# Reshaping a minibinder against a STAS/SEC14 domain

The binder covered a largely helical surface of a STAS/SEC14 domain-containing protein from Myxococcota. Polar and basic side chains lined one edge, a tryptophan lay near the middle, and a stretch of small and hydrophobic residues ran to the far side.

Target sequence: MIETIDVGHSRVVGLRASGRVTHQDYAHVLVPTLEAALARASAAGHKLRFYYELGEDFEGYTKHALWDDAKIGGMHLHDFERIAVVSEHPMILAAVRMFGPLVSGEVRVWPNQARVQARAWIGLADHEK

The starting design was a 70-residue minibinder, made of an acidic N-terminal loop followed by two helices.

Starting sequence: NEEEEEDEDDEDMTAADQELFQEFFKQLEEKLKEARKKGGDKKEMRRTYMRIAEEYEELFFEEADEEEEQ

Structure prediction before any mutation:
Amino acid sequence: MIETIDVGHSRVVGLRASGRVTHQDYAHVLVPTLEAALARASAAGHKLRFYYELGEDFEGYTKHALWDDAKIGGMHLHDFERIAVVSEHPMILAAVRMFGPLVSGEVRVWPNQARVQARAWIGLADHEK
Amino acid sequence: NEEEEEDEDDEDMTAADQELFQEFFKQLEEKLKEARKKGGDKKEMRRTYMRIAEEYEELFFEEADEEEEQ
């Protein structure tokens, strides 16, 4: 399941994955949310920030959802100035390492217990460190 | 309760599926490093990513299609 979450910043698309993530989660939740946020960012003249949290109850992607994630993510990496990923899943960590060079801005990953720090970081001004 | 009205192609990942996806990551890392060494900018690297992702998606599903085509 994918659900939207409010991380307290207008430029941030916040999502949480839990349980089994399916193609329907991408088609009905992730894609519409992302497209709406991109339209708002374009109208406002700024790039987006992406916050993605994989909960402790995250079980994995279905076969089709995995490739939705790979293709949709790749299509939009230039649209993000920051990406925060909260996960300890080894495959997700490998993906973050892979996506870093593709993002125009910065990508960081946090373990589950540091989720508060991830939420703070994704909302900070551009000179934050 | 199933609210899904999708086709049967939304299957769970097997261990073999996971291994193939890990090979995709390895190939992606190598090809992106090569593109970067050739002076590729981020736009070229994203095109390389998408090309490899499409190639592995075809491998991932093509094997199943080959068996089911009559």

All structures and outcomes here were computed rather than measured, with each change judged by how a predictive model rated the interface. Every candidate was made from the running best by a pair of replacements in the binder.

## The N-terminal loop and the second helix

The first candidate changed glutamate 4 to threonine and methionine 13 to glycine, both in the loop. Glu4 had only grazed the target's Gln24, while Met13 had rested against its Lys63 and Leu66. The pair was predicted to bind worse, and the starting design stayed. No reliable pose emerged, but glycine may have both removed a hydrophobic contact and loosened the approach to the first helix.

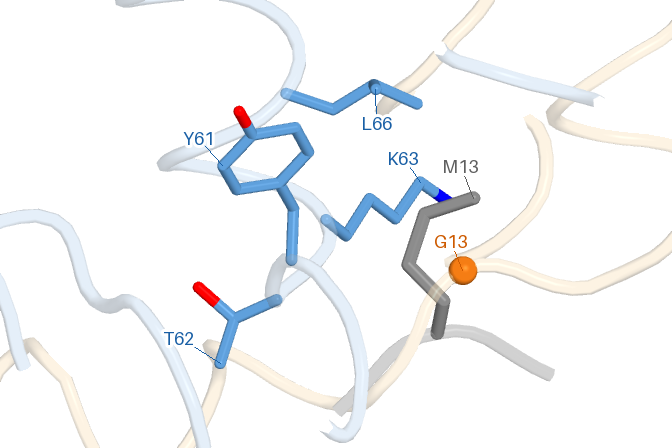
Methionine 13 to glycine, with the old side chain in gray, the new residue in orange, and target Tyr61, Thr62, Lys63 and Leu66 in blue. The close-ups each come from a single predicted structure, whose polar contacts are dashed; the discussion ignores those that don't recur across predictions.

In the second helix, arginine 46 went to tryptophan and tyrosine 56 to glutamate. Arg46 had lain against target His78 and Leu102, and Tyr56 against target Trp67. This candidate came out behind in the prediction and was dropped. It could not be placed with confidence. A carboxylate is probably a poor substitute for a ring beside Trp67, though the bulk at position 46 could also have been responsible.

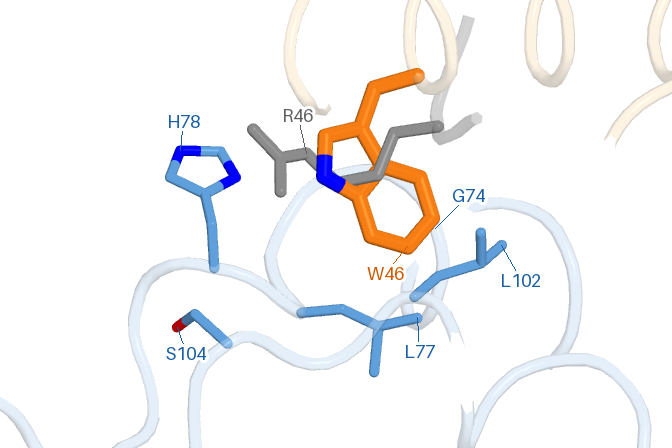
Arginine 46 to tryptophan, near target Leu77, His78 and Leu102.

Next came glutamate 4 to leucine, at the fringe of target Gln24, and lysine 42 to proline. Lys42, in the second helix, had touched target Val103 and hydrogen-bonded to its backbone. Predicted binding hardly moved, and neither replacement was kept. Leu4 found no lasting partner, while Pro42 settled against target His78, perhaps making up for the lost bond.

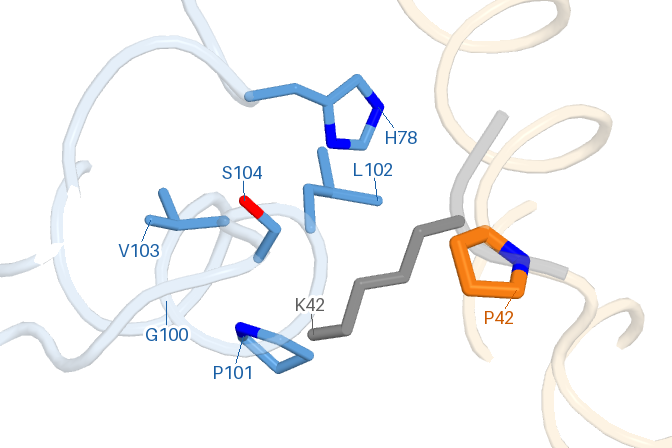
Lysine 42 to proline, with target His78, Leu102 and Val103.

Glutamate 4 to aspartate and aspartate 9 to asparagine altered loop residues that had brushed target Gln24 and leaned on target His64, respectively. The candidate came out level in the prediction and was set aside. Asp4 still skimmed Gln24, Asn9 had no stable contact, and the binder's Asp10 stopped packing against target His23. These peripheral contacts apparently contributed little.

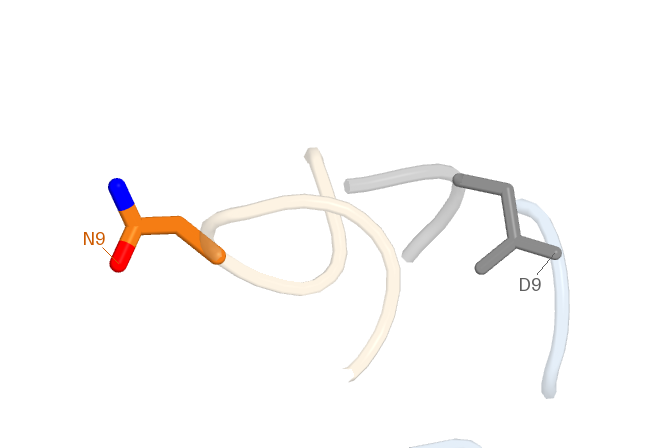
Aspartate 9 to asparagine, with the old binder laid onto the new pose and no target residue near enough to draw.

Another loop candidate changed glutamate 3 to lysine and glutamate 11 to proline. Glu3 had scarcely reached target Gln24, whereas Glu11 had shared a main-chain hydrogen bond with target Lys63. The complex was predicted to be about as stable, so the running best stood. Lys3 made no steady contact, Pro11 kept the bond and packed against Lys63, and binder Asp10 gained a bond to the backbone of target His64. A bond between backbones can plausibly survive quite different side chains.

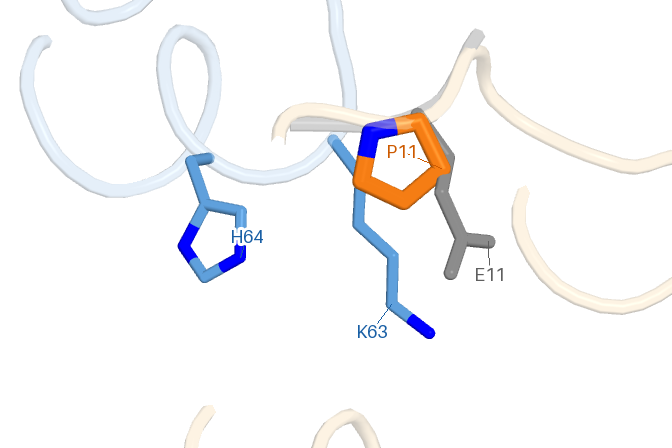
Glutamate 11 to proline, beside target Lys63 and His64.

## Around the target's Trp67 and its polar edge

Phenylalanine 24 to tyrosine and tyrosine 56 to methionine changed one ring on each helix, both of which had lain against target Trp67. The replacements were predicted to destabilize the complex and were discarded. Without a trustworthy pose, the cause remained uncertain. Burying a hydroxyl at position 24 may have been costly, although this was also the second setback in which Tyr56 had been removed.

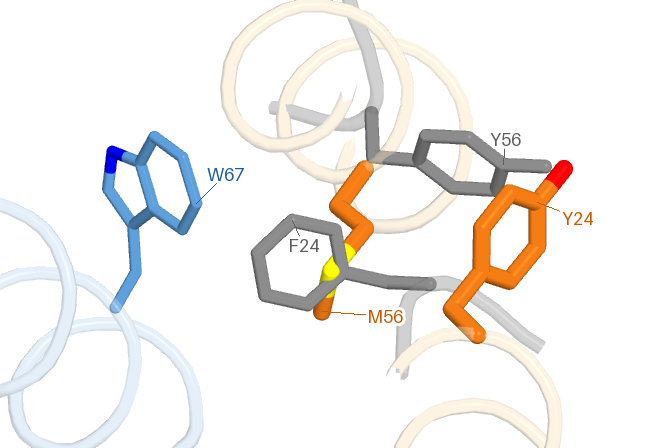
Tyrosine 56 to methionine and phenylalanine 24 to tyrosine, around target Trp67.

Aspartate 9 to glutamate was paired with methionine 13 to leucine. Asp9 had touched the target's His64, and Met13 its Lys63 and Leu66. The prediction was essentially unchanged, and the pair was not retained. Glu9 lost its hold, but Leu13 kept both of methionine's partners and added target Thr62, while the backbone of binder Phe60 bonded to Lys63. Leucine seemed an adequate hydrophobic stand-in.

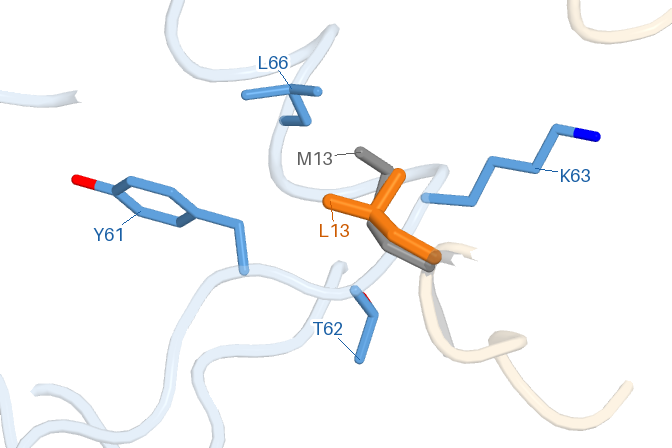
Methionine 13 to leucine, against target Thr62, Lys63 and Leu66.

The following candidate took glutamate 6 to threonine and phenylalanine 24 to tryptophan, residues that had packed against target Gln24 and Trp67, respectively. It was predicted to bind about as well, leaving the running best in place. Thr6 barely reached Gln24, and Trp24 had no consistent partner. Binder Phe21 lost target Trp67, and binder Glu57 its salt bridge to target Lys71. New contacts from binder Tyr56 and Phe60 to target Leu66 and Lys63 may have compensated.

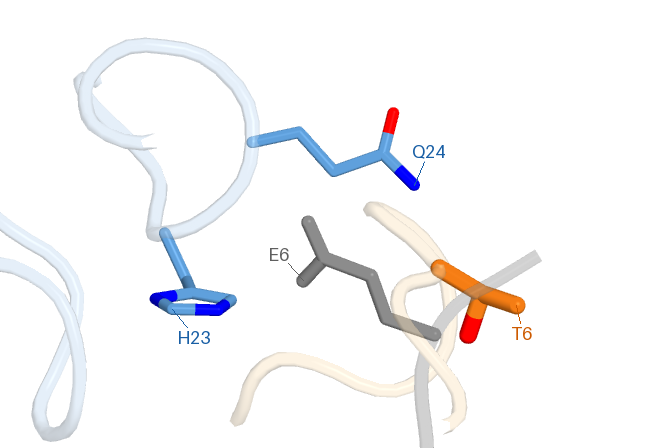
Glutamate 6 to threonine, near target His23 and Gln24.

Glutamate 6 to arginine reversed a charge that had sat against target Gln24, and glutamine 22 to arginine altered a first-helix position with no regular partner. Predicted stability stayed much the same, and both were left behind. Neither arginine engaged the target, and binder Asp10 lost its packing against target His23 and its bond to target Thr62. This edge appeared to tolerate some loosening.

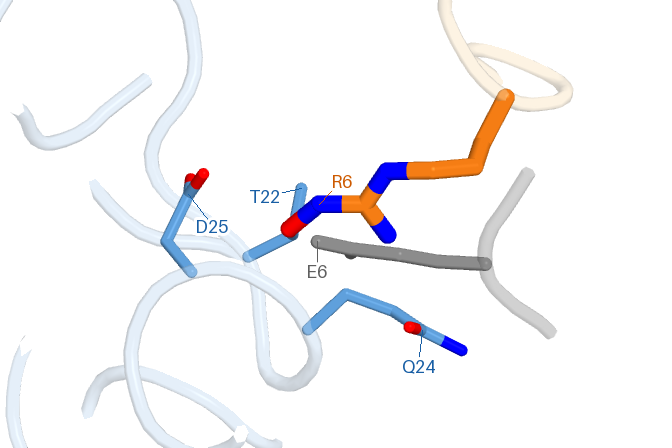
Glutamate 6 to arginine, with the old binder laid onto the new pose near target Thr22, Gln24 and Asp25.

Phenylalanine 25 to tyrosine came with phenylalanine 60 to histidine. From the first helix, Phe25 had covered target Ala94 and Ala95; from the second, Phe60 had met target Lys63 and Trp67. The candidate drew level in the prediction and was not adopted. Both new rings kept those partners, with Tyr25 also reaching target Met98 and His60 hydrogen-bonding to Trp67. The extra contacts may merely have repaid the cost of burying more polar groups.

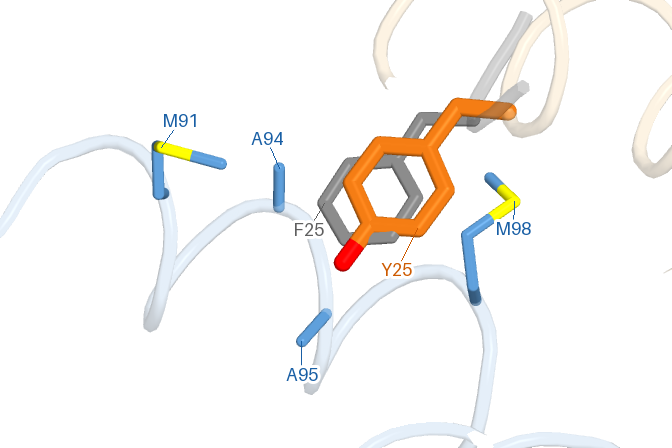
Phenylalanine 25 to tyrosine, over target Met91, Ala94, Ala95 and Met98.

Glutamate 4 to alanine and, in the second helix, alanine 53 to leucine replaced residues that had just brushed target Gln24 and Trp67, respectively. No real change in binding was predicted, and neither was carried forward. Ala4 made no lasting contact. Leu53 reached target Trp67, Ala70 and Lys71, but binder Tyr49 stopped packing against Ala70, suggesting that leucine gained its place partly at a neighbor's expense.

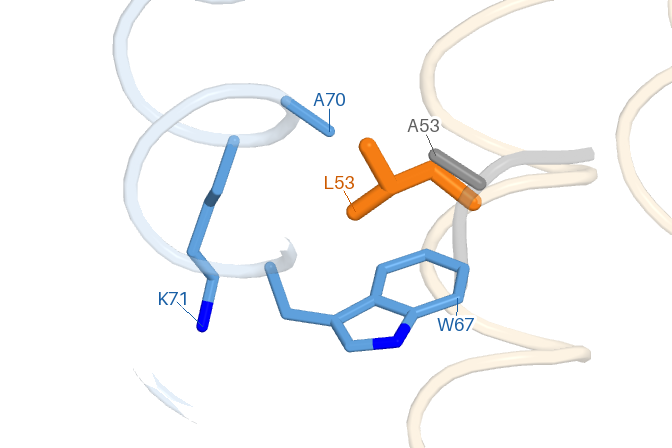
Alanine 53 to leucine, among target Trp67, Ala70 and Lys71.

Back in the loop, glutamate 6 went to tryptophan and aspartate 10 to glutamate. Glu6 had touched target Gln24, and Asp10 had hydrogen-bonded to target Arg20, His23 and Thr62. The result was a tie in the prediction, so the starting design remained. Trp6 still lay against Gln24, while Glu10 preserved those bonds and also touched target Thr22. Either acid seemed able to serve this polar site.

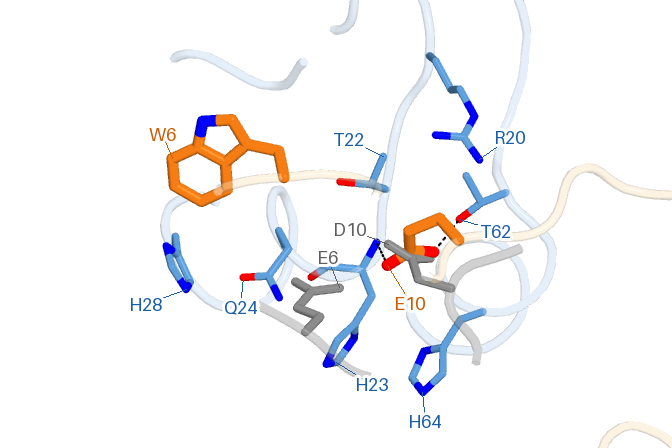
Aspartate 10 to glutamate and glutamate 6 to tryptophan, with target Arg20, Thr22, His23, Gln24 and Thr62.

## The surface around the target's Ala70 and Gly74

Glutamate 11 to alanine accompanied tyrosine 49 to tryptophan. Glu11 had made the main-chain bond to target Lys63. Tyr49, in the second helix, had bonded to the backbone of target Ala70 and packed against that residue and target Gly74, Phe99 and Leu102. The pair was predicted to bind no better or worse and was not kept. Both bonds survived, and Trp49 lay over target Gly73, Gly74, Leu77 and Phe99. Binder Phe24 reached Ala70, while binder Lys42 gained target His78 but lost its bond to target Val103, so gains and losses may have cancelled.

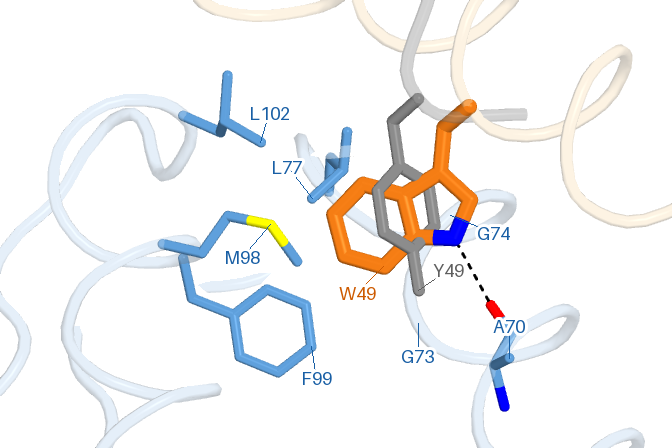
Tyrosine 49 to tryptophan, with target Ala70, Gly73, Gly74, Leu77 and Phe99.

Leucine 20 to phenylalanine and alanine 53 to valine enlarged one side chain on each helix. Leu20 had lacked a steady partner, and Ala53 had only grazed target Trp67. This candidate was predicted to bind better and became the running best. Phe20 now lay against Trp67, Val53 met both Trp67 and target Ala70, and binder Asp10 bonded to the backbone of target His64. Fuller burial of the indole was the likely reason, though neither replacement could be credited alone. Unlike leucine, valine left the packing of binder Tyr49 intact.

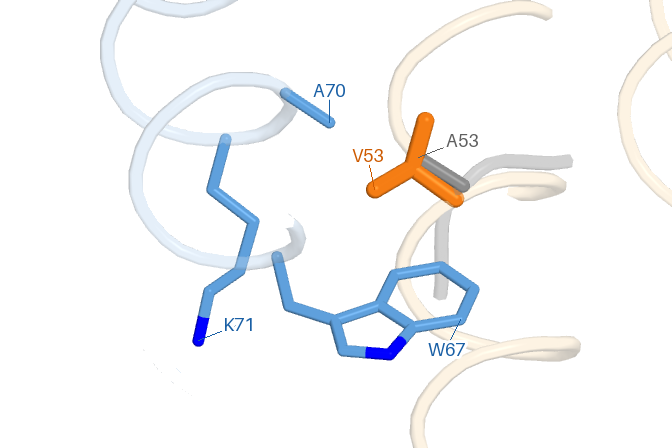
Alanine 53 to valine, among target Trp67, Ala70 and Lys71.

On that background, glutamate 30 to arginine was combined with tyrosine 49 to tryptophan. Glu30, in the first helix, had no regular contact, while Tyr49 still touched target Ala70, Gly74, Phe99 and Leu102. Predicted stability was about equal, and the running best held. Arg30 stayed unengaged, and Trp49 kept the Ala70 bond while packing against target Gly74, Met98, Phe99 and Leu102. Binder Arg46 and Met50 picked up contacts as binder Leu32 lost Leu102, a rearrangement with no evident net benefit.

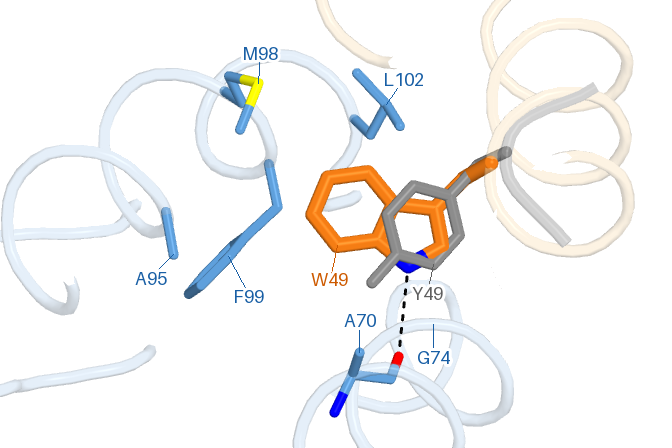
Tyrosine 49 to tryptophan, with target Ala70, Gly74, Met98, Phe99 and Leu102.

Methionine 13 to proline was then tried with tyrosine 49 to tryptophan. Met13 had rested on target Lys63 and Leu66, and Tyr49 had spanned the same patch around target Ala70. The candidate came out ahead in the prediction, and both replacements were carried forward. Pro13 packed against target Thr62 and Leu66, while Trp49 retained the Ala70 bond and covered target Gly74, Phe99 and Leu102. Binder Phe24, Lys42 and Met50 gained target Ala70, His78 and Met75, respectively, although binder Val53 left target Trp67. Since Trp49 had appeared in two neutral candidates, proline may have helped by stiffening the loop, alone or in concert with the tryptophan.

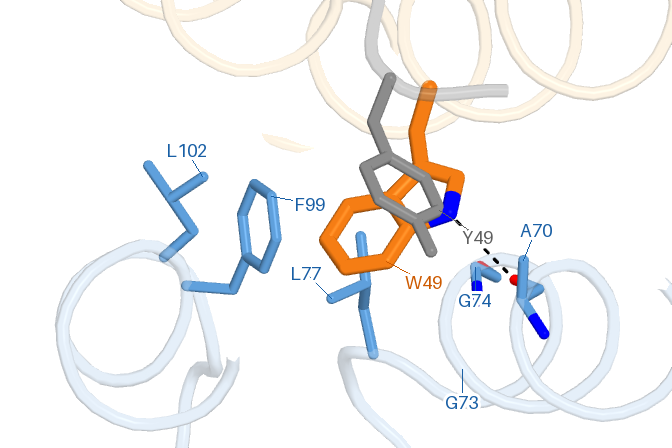
Tyrosine 49 to tryptophan, with target Ala70, Gly74, Phe99 and Leu102.

## The binder's two helices and the target's hydrophobic face

In the first helix, glutamine 22 went to methionine and phenylalanine 25 to arginine. Gln22 had no steady partner, and Phe25 by now lay across target Met91, Ala95 and Met98. The pair was predicted to stabilize the complex greatly and gave the new running best. Met22 made no lasting contact, but Arg25 hydrogen-bonded to the backbone of Met91 and packed against Ala95 and target Phe99, which binder Glu29 also reached. Arginine can lay its aliphatic stem on a hydrophobic surface while its tip binds a carbonyl. That made it the likelier contributor, although an indirect effect of Met22 could not be excluded.

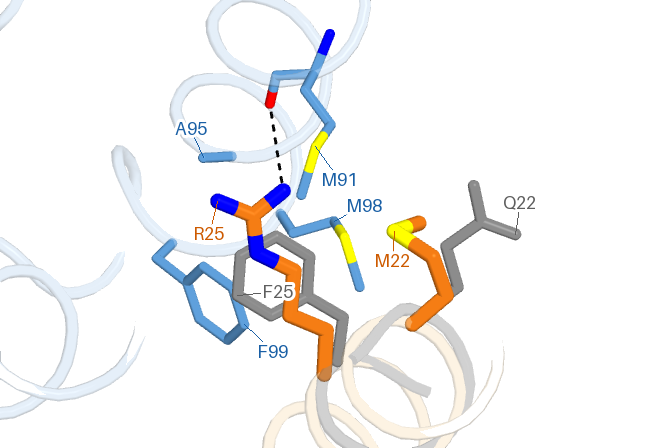
Phenylalanine 25 to arginine and glutamine 22 to methionine, with target Met91, Ala95, Met98 and Phe99.

Phenylalanine 24 to alanine was paired with phenylalanine 61 to leucine. Phe24 had touched target Trp67 and Ala70, and Phe61, in the second helix, target Lys63, His64 and Trp67. This candidate was predicted to bind far worse and was rejected. Ala24 retained only Trp67, and Leu61 had no stable contact. Removing both rings probably uncovered much of the indole, though their separate shares were unknown.

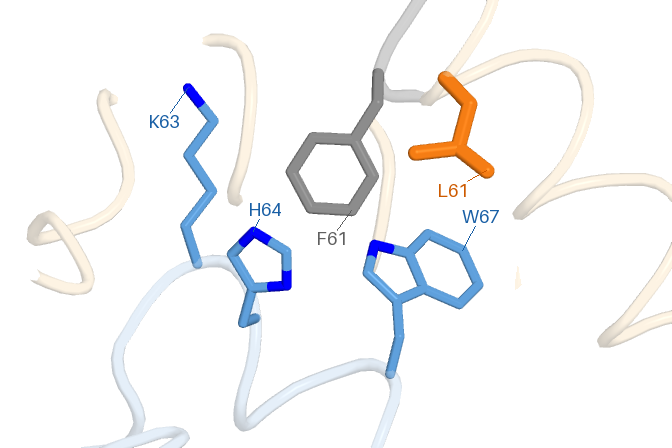
Phenylalanine 61 to leucine, near target Lys63, His64 and Trp67.

Glutamate 29 to aspartate came with methionine 45 to glutamine. Glu29, in the first helix, had leaned on target Met98 and Phe99, while Met45, in the second, had skimmed target Leu102. Predicted binding was little altered, and neither was kept. Asp29 held the same partners, and Gln45 hydrogen-bonded to target His78 as the backbone of binder Lys42 lost its own bond there. One polar contact had apparently been exchanged for another.

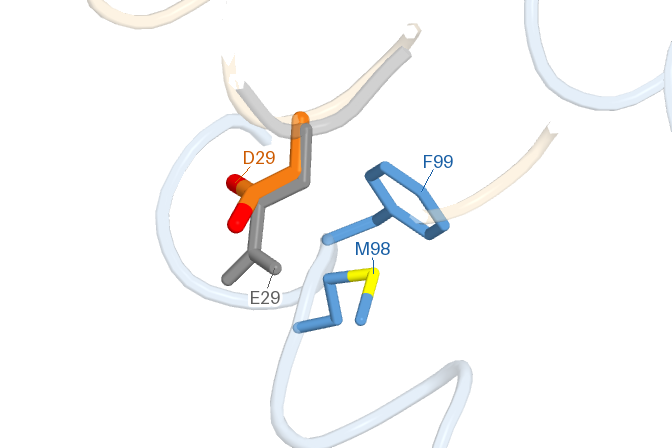
Glutamate 29 to aspartate, beside target Met98 and Phe99.

## The whole interface

The best design overall carried Pro13, Phe20, Met22, Arg25, Trp49 and Val53. It was predicted to bind far better than the start, with a confidently modelled interface.

Final sequence: NEEEEEDEDDEDPTAADQEFFMEFRKQLEEKLKEARKKGGDKKEMRRTWMRIVEEYEELFFEEADEEEEQ

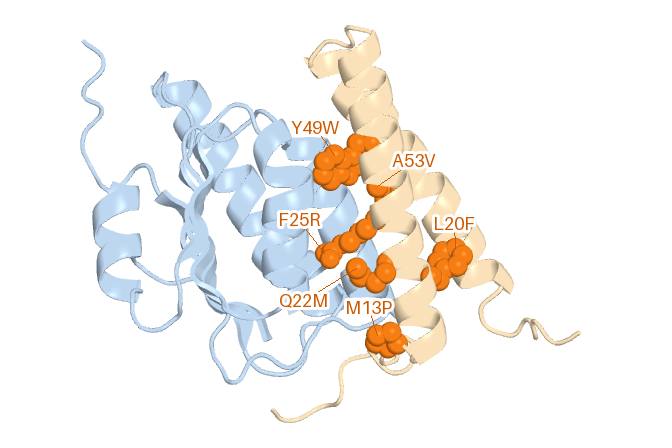
The final complex, with the target in pale blue, the binder in pale orange, and side chains that differ from the start as orange spheres.

The predictions favored an aromatic enclosure for the target's Trp67, supplied by binder Phe20, Phe21, Phe24, Tyr56, Phe60 and Phe61. Beside it, they favored a compact hydrophobic residue at binder position 53. Position 49 held a large ring, tyrosine or tryptophan, able to cover target Gly74 while donating a hydrogen bond to the backbone of target Ala70. At binder position 25, the best design used arginine to combine packing with a bond to the backbone of target Met91. These preferences all came from paired replacements.

At the polar edge, the favored binder had proline at position 13 against target Thr62 and Leu66, and an acid at position 10 for hydrogen bonding. Binder Asp12, Asp17 and Glu57 formed salt bridges with target Arg20, Lys63 and Lys71, respectively. Varying the loop ahead of position 10 brought no predicted gain, and extra contacts alone often brought none either. The changes to avoid were those found in the candidates that fell behind: glycine at position 13, loss of the ring at 56 (tried alongside tryptophan at 46 or tyrosine at 24), and above all removal of the rings at 24 and 61 together.